# Designing a minibinder against a bleomycin resistance protein

The target, a bleomycin resistance protein from Rhodobacterales: MEQTSQTVTIRPAIPVVRIFDLQKARDYYIDYLGFSLDWEYQHEEDLPIYMQISRSGCILHLSEHHGDATPGSTCFVPIDNAMALHAELGEKRYRNIKPALDAMPWGLQITVTDPFGNRLRFCEQRSRGS

The starting binder, 94 residues long: GESLSEKVRRLFGEIIDQLLEILAEVDPEDDDLKTRVSVNIMLKRKMRGEILARIRAGEDEDEIDEFLERVMKRSRKQVRENRRLLAEAKARNQ

Co-folded model of the target and the binder:
């Protein structure tokens, strides 16, 4: 007979990102960054939207609601292939901007800034023997 | 009669109670549906508070009541959608 101790499992956080314009958010996160819209809530036409978007294992909430999140947030987002993402974003040319591919001591990093000042730092982290 | 504040509390109470019933039936392992319903509840509580604050500030009650009715129409649709999603999830789990 096995007795288990009480434990706590903490699952990955879902960042809440502050947005100010739904169409600009869709253009940036869905069309440019390749996220999918999972669901959205809106109390009434022209009122703030709250939505969940995802790509692979990355889940974000985007909120137009005042107070849900601080504008200008930054998320560190591990990825498996920075070269491929860099090529994808370069092809799409959001507002004719090509993001830099930065070689950092911890890996290859692409930092992008959304129309609202929020940043995502996509990083293929350095692996031993790679 | 019912005051506008009492109407706001009653209508949002009905919506929130229905969403709580849905949440109680979601599979404990279905994080996505639990999160989706939980966020809907959170947003309804926030909107209720905002409307009550407008009433306390003395804003035009006829305009608030018209707004409330539009919000409730959409809220009822959101409850129906969440019920549909719950039923679909249960069917998949047999």
């Amino acid at each position: 007979m096995e007795q288990t101790s009480q434990t706590v499992t903490i699952r990955p956080a879902i960042p809440v990102v502050r947005i100010f314009d739904l169409q600009k958010a869709r253009d940036y996160y869905i069309d440019y960054l390749g996220f999918s819209l999972d669901w959205e809530y809106q109390h009434e036409e022209d009122l703030p939207i709250y939505m969940q978007i995802s790509r692979s294992g990355c889940i974000l909430h985007l909120s137009e609601h005042h107070g849900d999140a601080t504008p200008g947030s930054t998320c560190f987002v591990p990825i498996d292939n920075a070269m491929a993402l860099h090529a994808e974003l370069g092809e799409k040319r959001y507002r004719n901007i090509k993001p830099a591919l930065d070689a950092m001591p911890w890996g290859l990093q692409i930092t992008v800034t959304d129309p609202f000042g929020n940043r995502l730092r996509f990083c293929e982290q350095r692996s031993r023997g790679s | 009669g019912e005051s506008l504040s009492e109407k706001v509390r009653r209508l949002f109470g009905e919506i929130i109670d229905q969403l709580l019933e849905i949440l109680a039936e979601v599979d404990p392992e279905d994080d996505d549906l639990k999160t989706r319903v939980s966020v809907n509840i959170m947003l309804k509580r926030k909107m209720r508070g905002e409307i009550l604050a407008r009433i306390r500030a003395g804003e035009d009650e006829d305009e608030i009541d018209e707004f409330l009715e539009r919000v409730m129409k959409r809220s009822r649709k959101q409850v129906r959608e969440n019920r549909r999603l719950l039923a679909e999830a249960k069917a998949r789990n047999q």

The site combines strands bearing the target's W39, Y41 and Y50 with loops bearing its Q42, H43, E44, H65 and D68, as well as R11. The binder meets this surface with helices 2 and 3, and every substitution is made in the binder. All structures and binding effects here are computed; none is measured.

## Helix 2, the tyrosines and nearby charges

Does L43P outperform the starting design at binding?

Result: No, it is predicted to underperform by a wide margin. The helix 2 leucine rests against the target's Y41, Y50 and H65 and makes a backbone hydrogen bond to target H43. With proline, no reliable bound arrangement emerges. Proline probably both distorts the helix and removes a useful hydrophobic side chain.

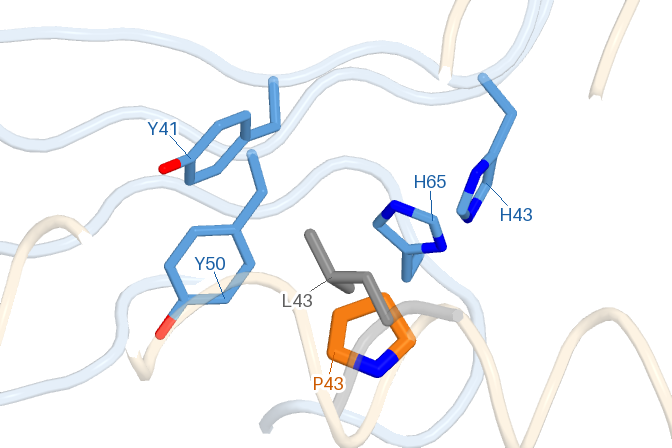
L43P laid onto the earlier design's pose, with the old side chain gray, the new one orange, and target Y41, H43, Y50 and H65 blue. Dashes in these pictures mark polar contacts in a single prediction; a bond that most other predictions lack is treated as absent in the text.

Does D31R bind less well than the starting design?

Result: No, it is predicted to bind about as well, and we keep aspartate. On helix 2, D31 forms a salt bridge with target R11. Arginine still touches that residue but brings two positive charges together. This tolerance suggests that the original bridge contributes little.

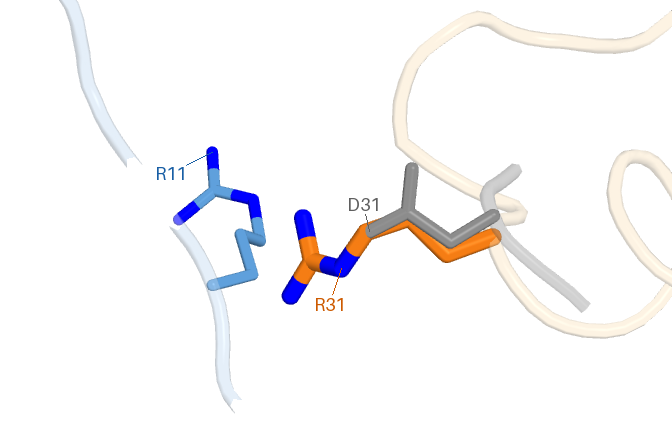
D31R beside target R11.

Which direction does binding move with M42R?

Result: Upward in the prediction, making this the best design so far. Methionine on helix 2 lies against target Y50, whereas arginine forms a salt bridge with target D68. A long, positive side chain plausibly suits that acidic neighbor. On helix 3, F67 also gains contact with target E44, and R74 a hydrogen bond to target Q42.

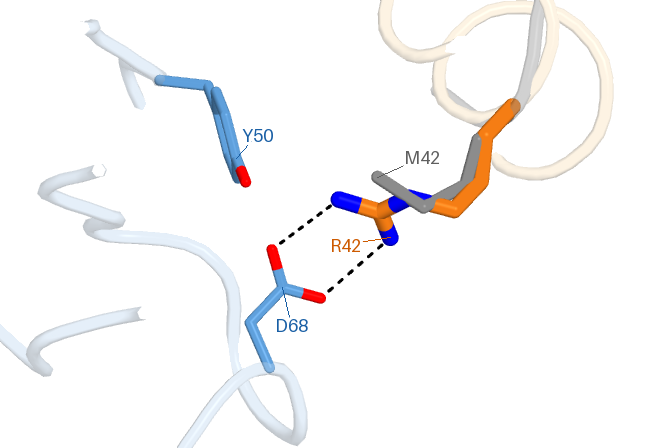
M42R with target Y50 and D68.

Do D31E and L85V together bring about stronger binding than the best design so far?

Result: Yes, stronger binding is predicted, and both carry forward. Glutamate keeps the salt bridge to target R11, perhaps more comfortably with its extra carbon. Position 85, on helix 3, has no lasting target contact before or after. The contacts do not explain the gain, and neither substitution can claim it alone.

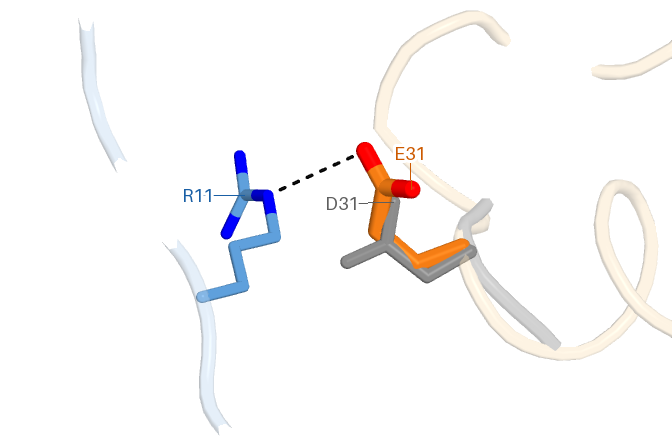
D31E beside target R11.

## Both helices around the target's H43 loop

Does the design with M47I and F67L outperform the best so far?

Result: Yes, it is computed to bind better, and we build on both substitutions. On helix 2, isoleucine keeps methionine's contact with target H43 and adds target H65. On helix 3, leucine stays against target E44 but leaves target L47. Binder K46 trades its salt bridge to target D68 for contact with target H65. A snugger fit against the histidines may help, though we cannot separate the substitutions.

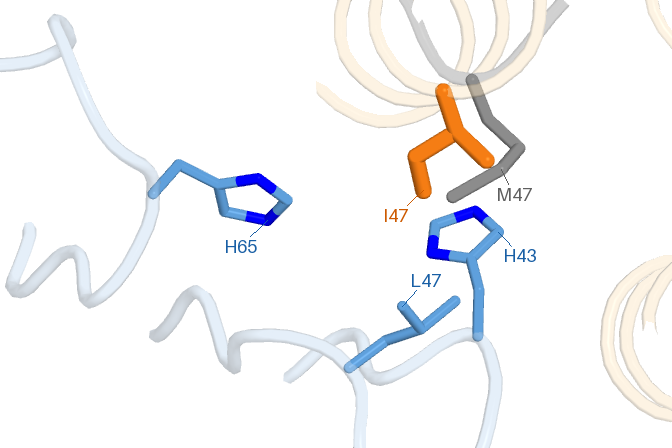
M47I with target H43, L47 and H65.

Does the design with N40E and K44S bind less well than the best so far?

Result: Yes, less well by prediction, so we drop it. Both positions lie on helix 2. Glutamate touches target Y41 as asparagine does, while serine keeps lysine's hydrogen bond to target H43 but loses its packing there. Despite some gains elsewhere, binder R36 and V39 lose contacts with target Y41, suggesting a disturbed fit around that ring.

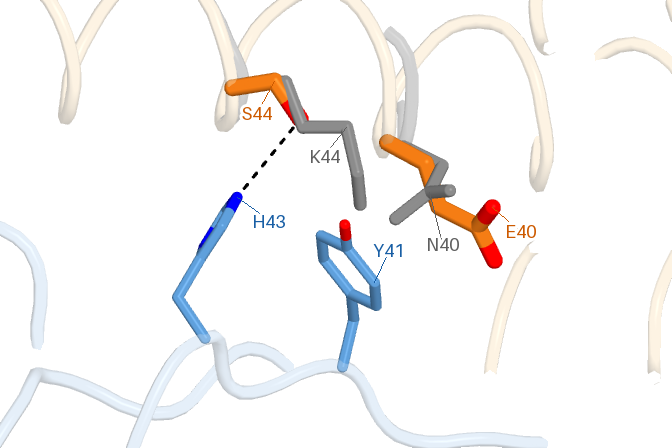
N40E and K44S with target Y41 and H43.

Which way does binding move with S75D?

Result: Steeply downward in the prediction, so serine stays. Either side chain on helix 3 only grazes target H43. However, binder R74 loses its hydrogen bond to the target's Q42 backbone, and binder Q78 lets go of target H43. A larger, charged residue here may unsettle the neighbors that hold the loop.

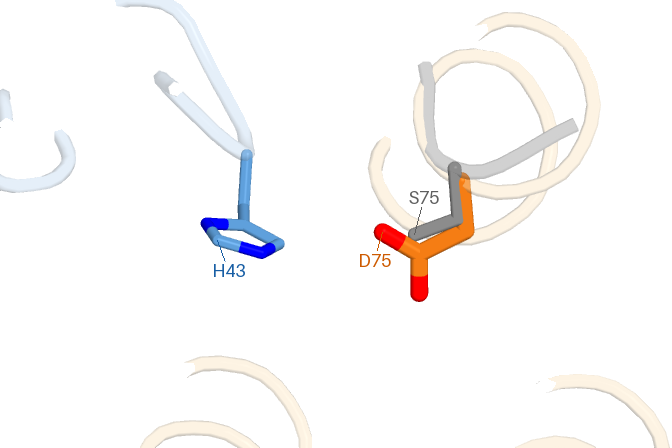
S75D near target H43.

Do E31K and R70H bring about stronger binding than the best design so far?

Result: No, predicted binding weakens greatly, and neither is kept. Lysine replaces the salt bridge to target R11 with a meeting of like charges. On helix 3, the shorter, mostly neutral histidine touches target E44 without arginine's salt bridge. Losing these charge pairs is a likely cause, with each one's share unknown.

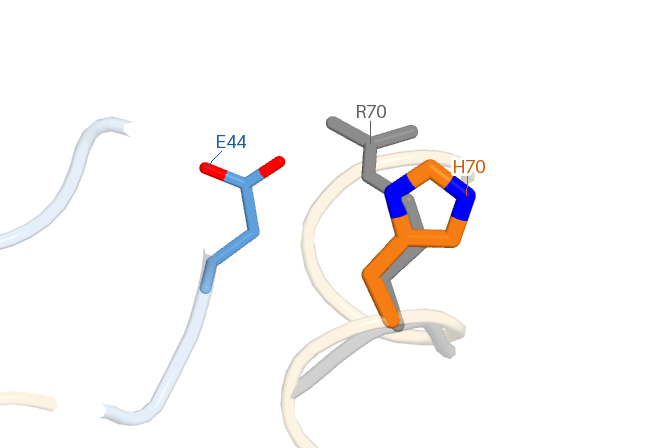
R70H beside target E44.

Does the design with N40V and Q78L outperform the best so far?

Result: No, its modelled binding is far poorer, and we set it aside. Valine gives up asparagine's contact with target Y41. On helix 3, Q78 touches target Y41 and H43 and hydrogen-bonds to the target's Q42 backbone and H43; leucine retains only the tyrosine contact. A hydrocarbon side chain cannot replace those bonds, although either substitution could contribute to the loss.

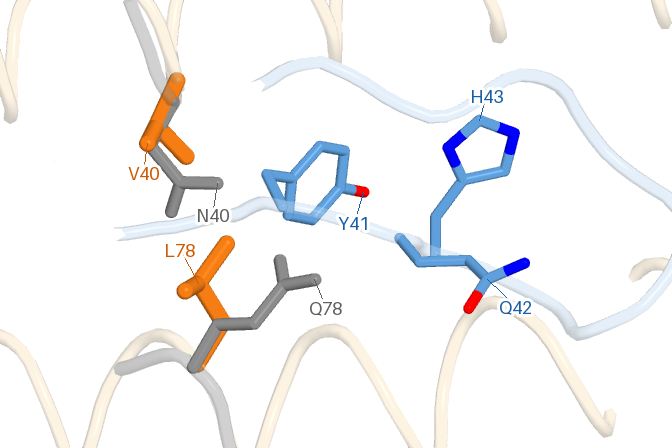
N40V and Q78L with target Y41, Q42 and H43.

Does R74L bind less well than the best design so far?

Result: Yes, it is expected to bind less well, so arginine remains. Leucine still lies against target H43 and E44, but cannot donate arginine's hydrogen bond to the target's Q42 backbone. Binder Q78 also loses its packing against target H43. This loop appears to reward polar bonds as well as shape.

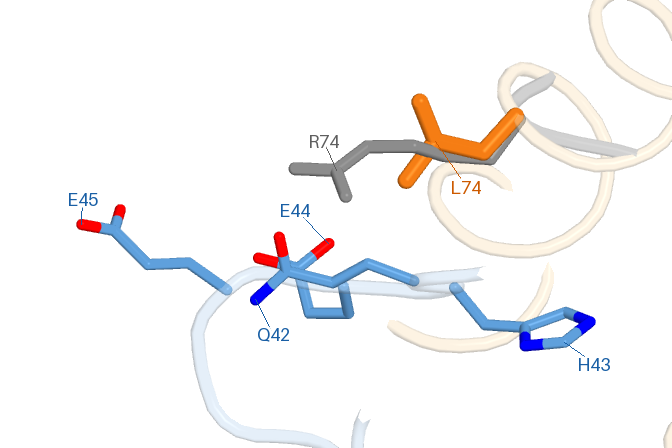
R74L with target Q42, H43, E44 and E45.

Which direction does binding move with K44S alone?

Result: Nowhere; predicted binding stays about flat, and we retain lysine. Serine only brushes target H43, so lysine's hydrogen bond and packing there seem dispensable. This points to N40E, alone or in combination, as the source of the earlier pair's decline.

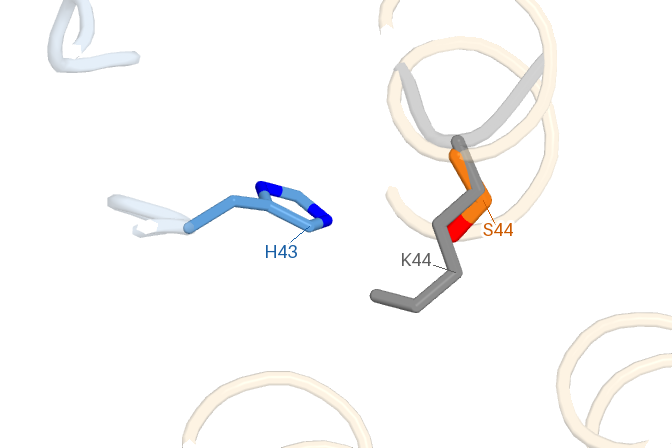
K44S beside target H43.

## The aromatic strands and their surroundings

Do D32S and R36H bring about stronger binding than the best design so far?

Result: No, computed binding weakens, and both are dropped. On helix 2, serine loses aspartate's faint contact with target I59. Histidine preserves arginine's contacts with target W39 and Y41, even adding packing and a hydrogen bond to the tyrosine. But binder R74 and Q78 lose bonds to target Q42 and H43, respectively, which may outweigh the local gain.

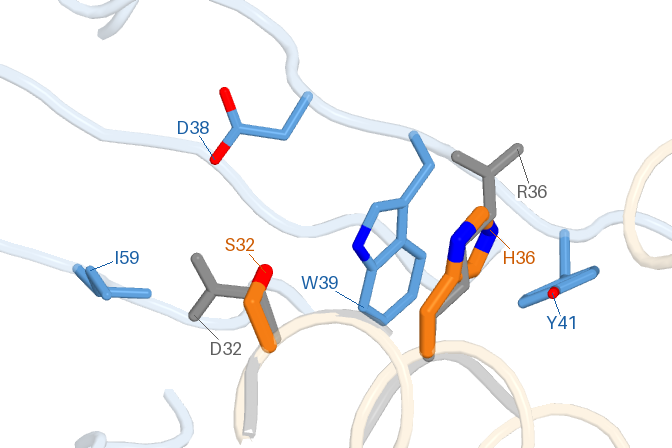
D32S and R36H with target D38, W39, Y41 and I59.

Does the design with E31A and R74L outperform the best so far?

Result: No, its predicted binding falls far short, and it is discarded. Alanine gives up the salt bridge to target R11, leucine touches only target H43, and binder Q78 loses hold of that histidine. The decline exceeds that of R74L alone, suggesting that glutamate at 31 helps, even though the starting aspartate seems expendable.

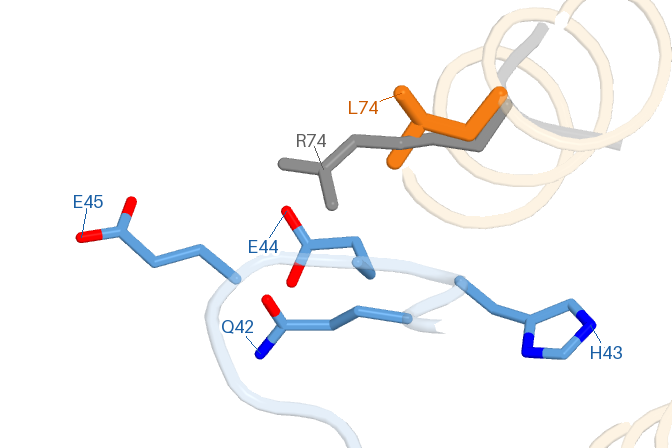
R74L in the paired design, with target Q42, H43, E44 and E45.

Does the design with V37L and L43S bind less well than the best so far?

Result: Yes, far less well by prediction, so neither stays. Position 37 on helix 2 loses only a glancing contact with target Y41. Binder L43 nestles among target Y41, H43, Y50 and H65, whereas small, polar serine scarcely reaches the rings. An underfilled pocket is the likelier explanation, though V37L is not tested alone.

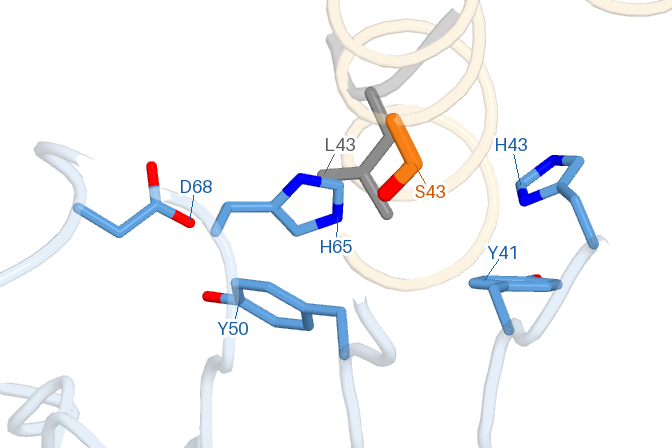
L43S with target Y41, H43, Y50 and H65.

Which way does binding move with R42W and R70K?

Result: Sharply downward in the model, so both arginines remain. Tryptophan lies against target Y50 and D68 but has no charge to pair with the aspartate. Lysine, though positive, touches target E44 without bridging to it. The lost salt bridges may be responsible, even with binder K46 now pairing with target D68.

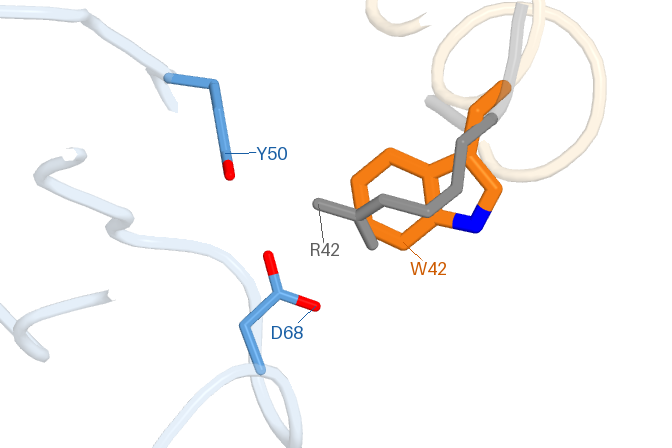
R42W with target Y50 and D68.

Do D32M and L67F bring about stronger binding than the best design so far?

Result: No, predicted binding weakens, and we keep neither. Methionine makes fuller contact with target I59, while the restored phenylalanine touches target L47 instead of target E44. Binder L43, K44 and K46 lose some packing against the target's histidines. That shift may explain the decline, but we cannot assign it to either substitution.

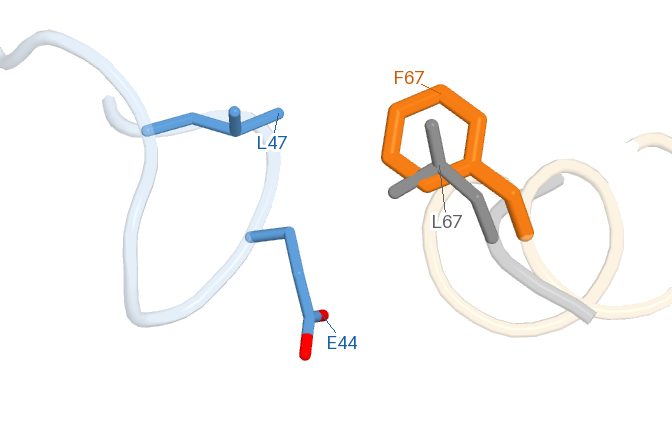
L67F with target E44 and L47.

Does L43W outperform the best design so far?

Result: No, it is predicted to bind far worse, and leucine stays. With tryptophan replacing the leucine among target Y41, H43, Y50 and H65, the binder cannot be placed with any certainty. The indole is probably too bulky. Together with proline and serine, it suggests a need for a medium-sized, helix-friendly hydrophobic residue.

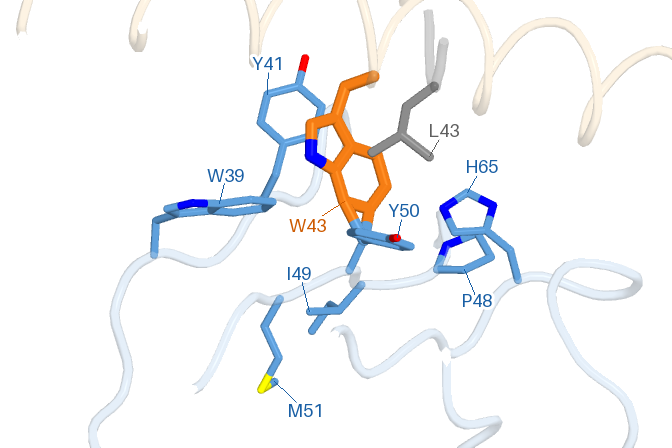
L43W with target residues including W39, Y41, Y50 and H65.

## The whole interface

The best design overall carries D31E, M42R, M47I, F67L and L85V. It is predicted to bind far better than the start, with a confidently modelled interface.

Its sequence: GESLSEKVRRLFGEIIDQLLEILAEVDPEDEDLKTRVSVNIRLKRKIRGEILARIRAGEDEDEIDELLERVMKRSRKQVRENRRVLAEAKARNQ

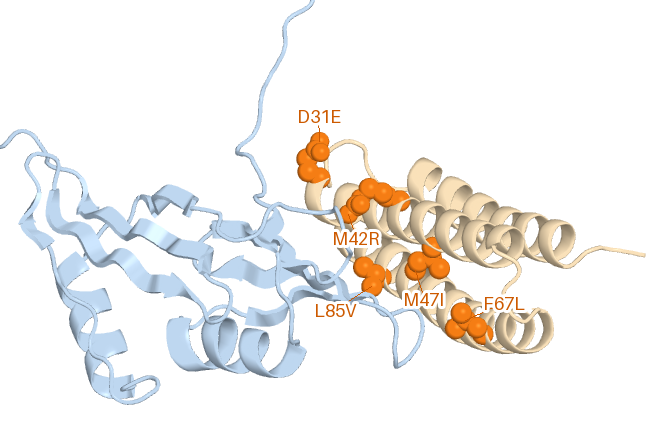
The final complex, with the target pale blue, the binder pale orange and side chains that differ from the start as orange spheres.

What does this target want from a binder? The predictions favor aliphatic side chains on helix 2 against the target's rings, with L43 at the center, flanked by V39 and I47. Around them, they favor complementary charges: binder R42 for target D68 and, on evidence from paired substitutions, binder E31 for target R11 and binder R70 for target E44. On helix 3, they favor the hydrogen-bonding R74 and Q78 against the target's Q42 and H43, with leucine retained at 67.

Binder position 44 tolerates serine, while R36 and N40 seem best left alone. The predictions argue against proline, tryptophan and probably serine at binder position 43, aspartate at 75, and swapping the side chains that bond to the target's loops for hydrophobic ones.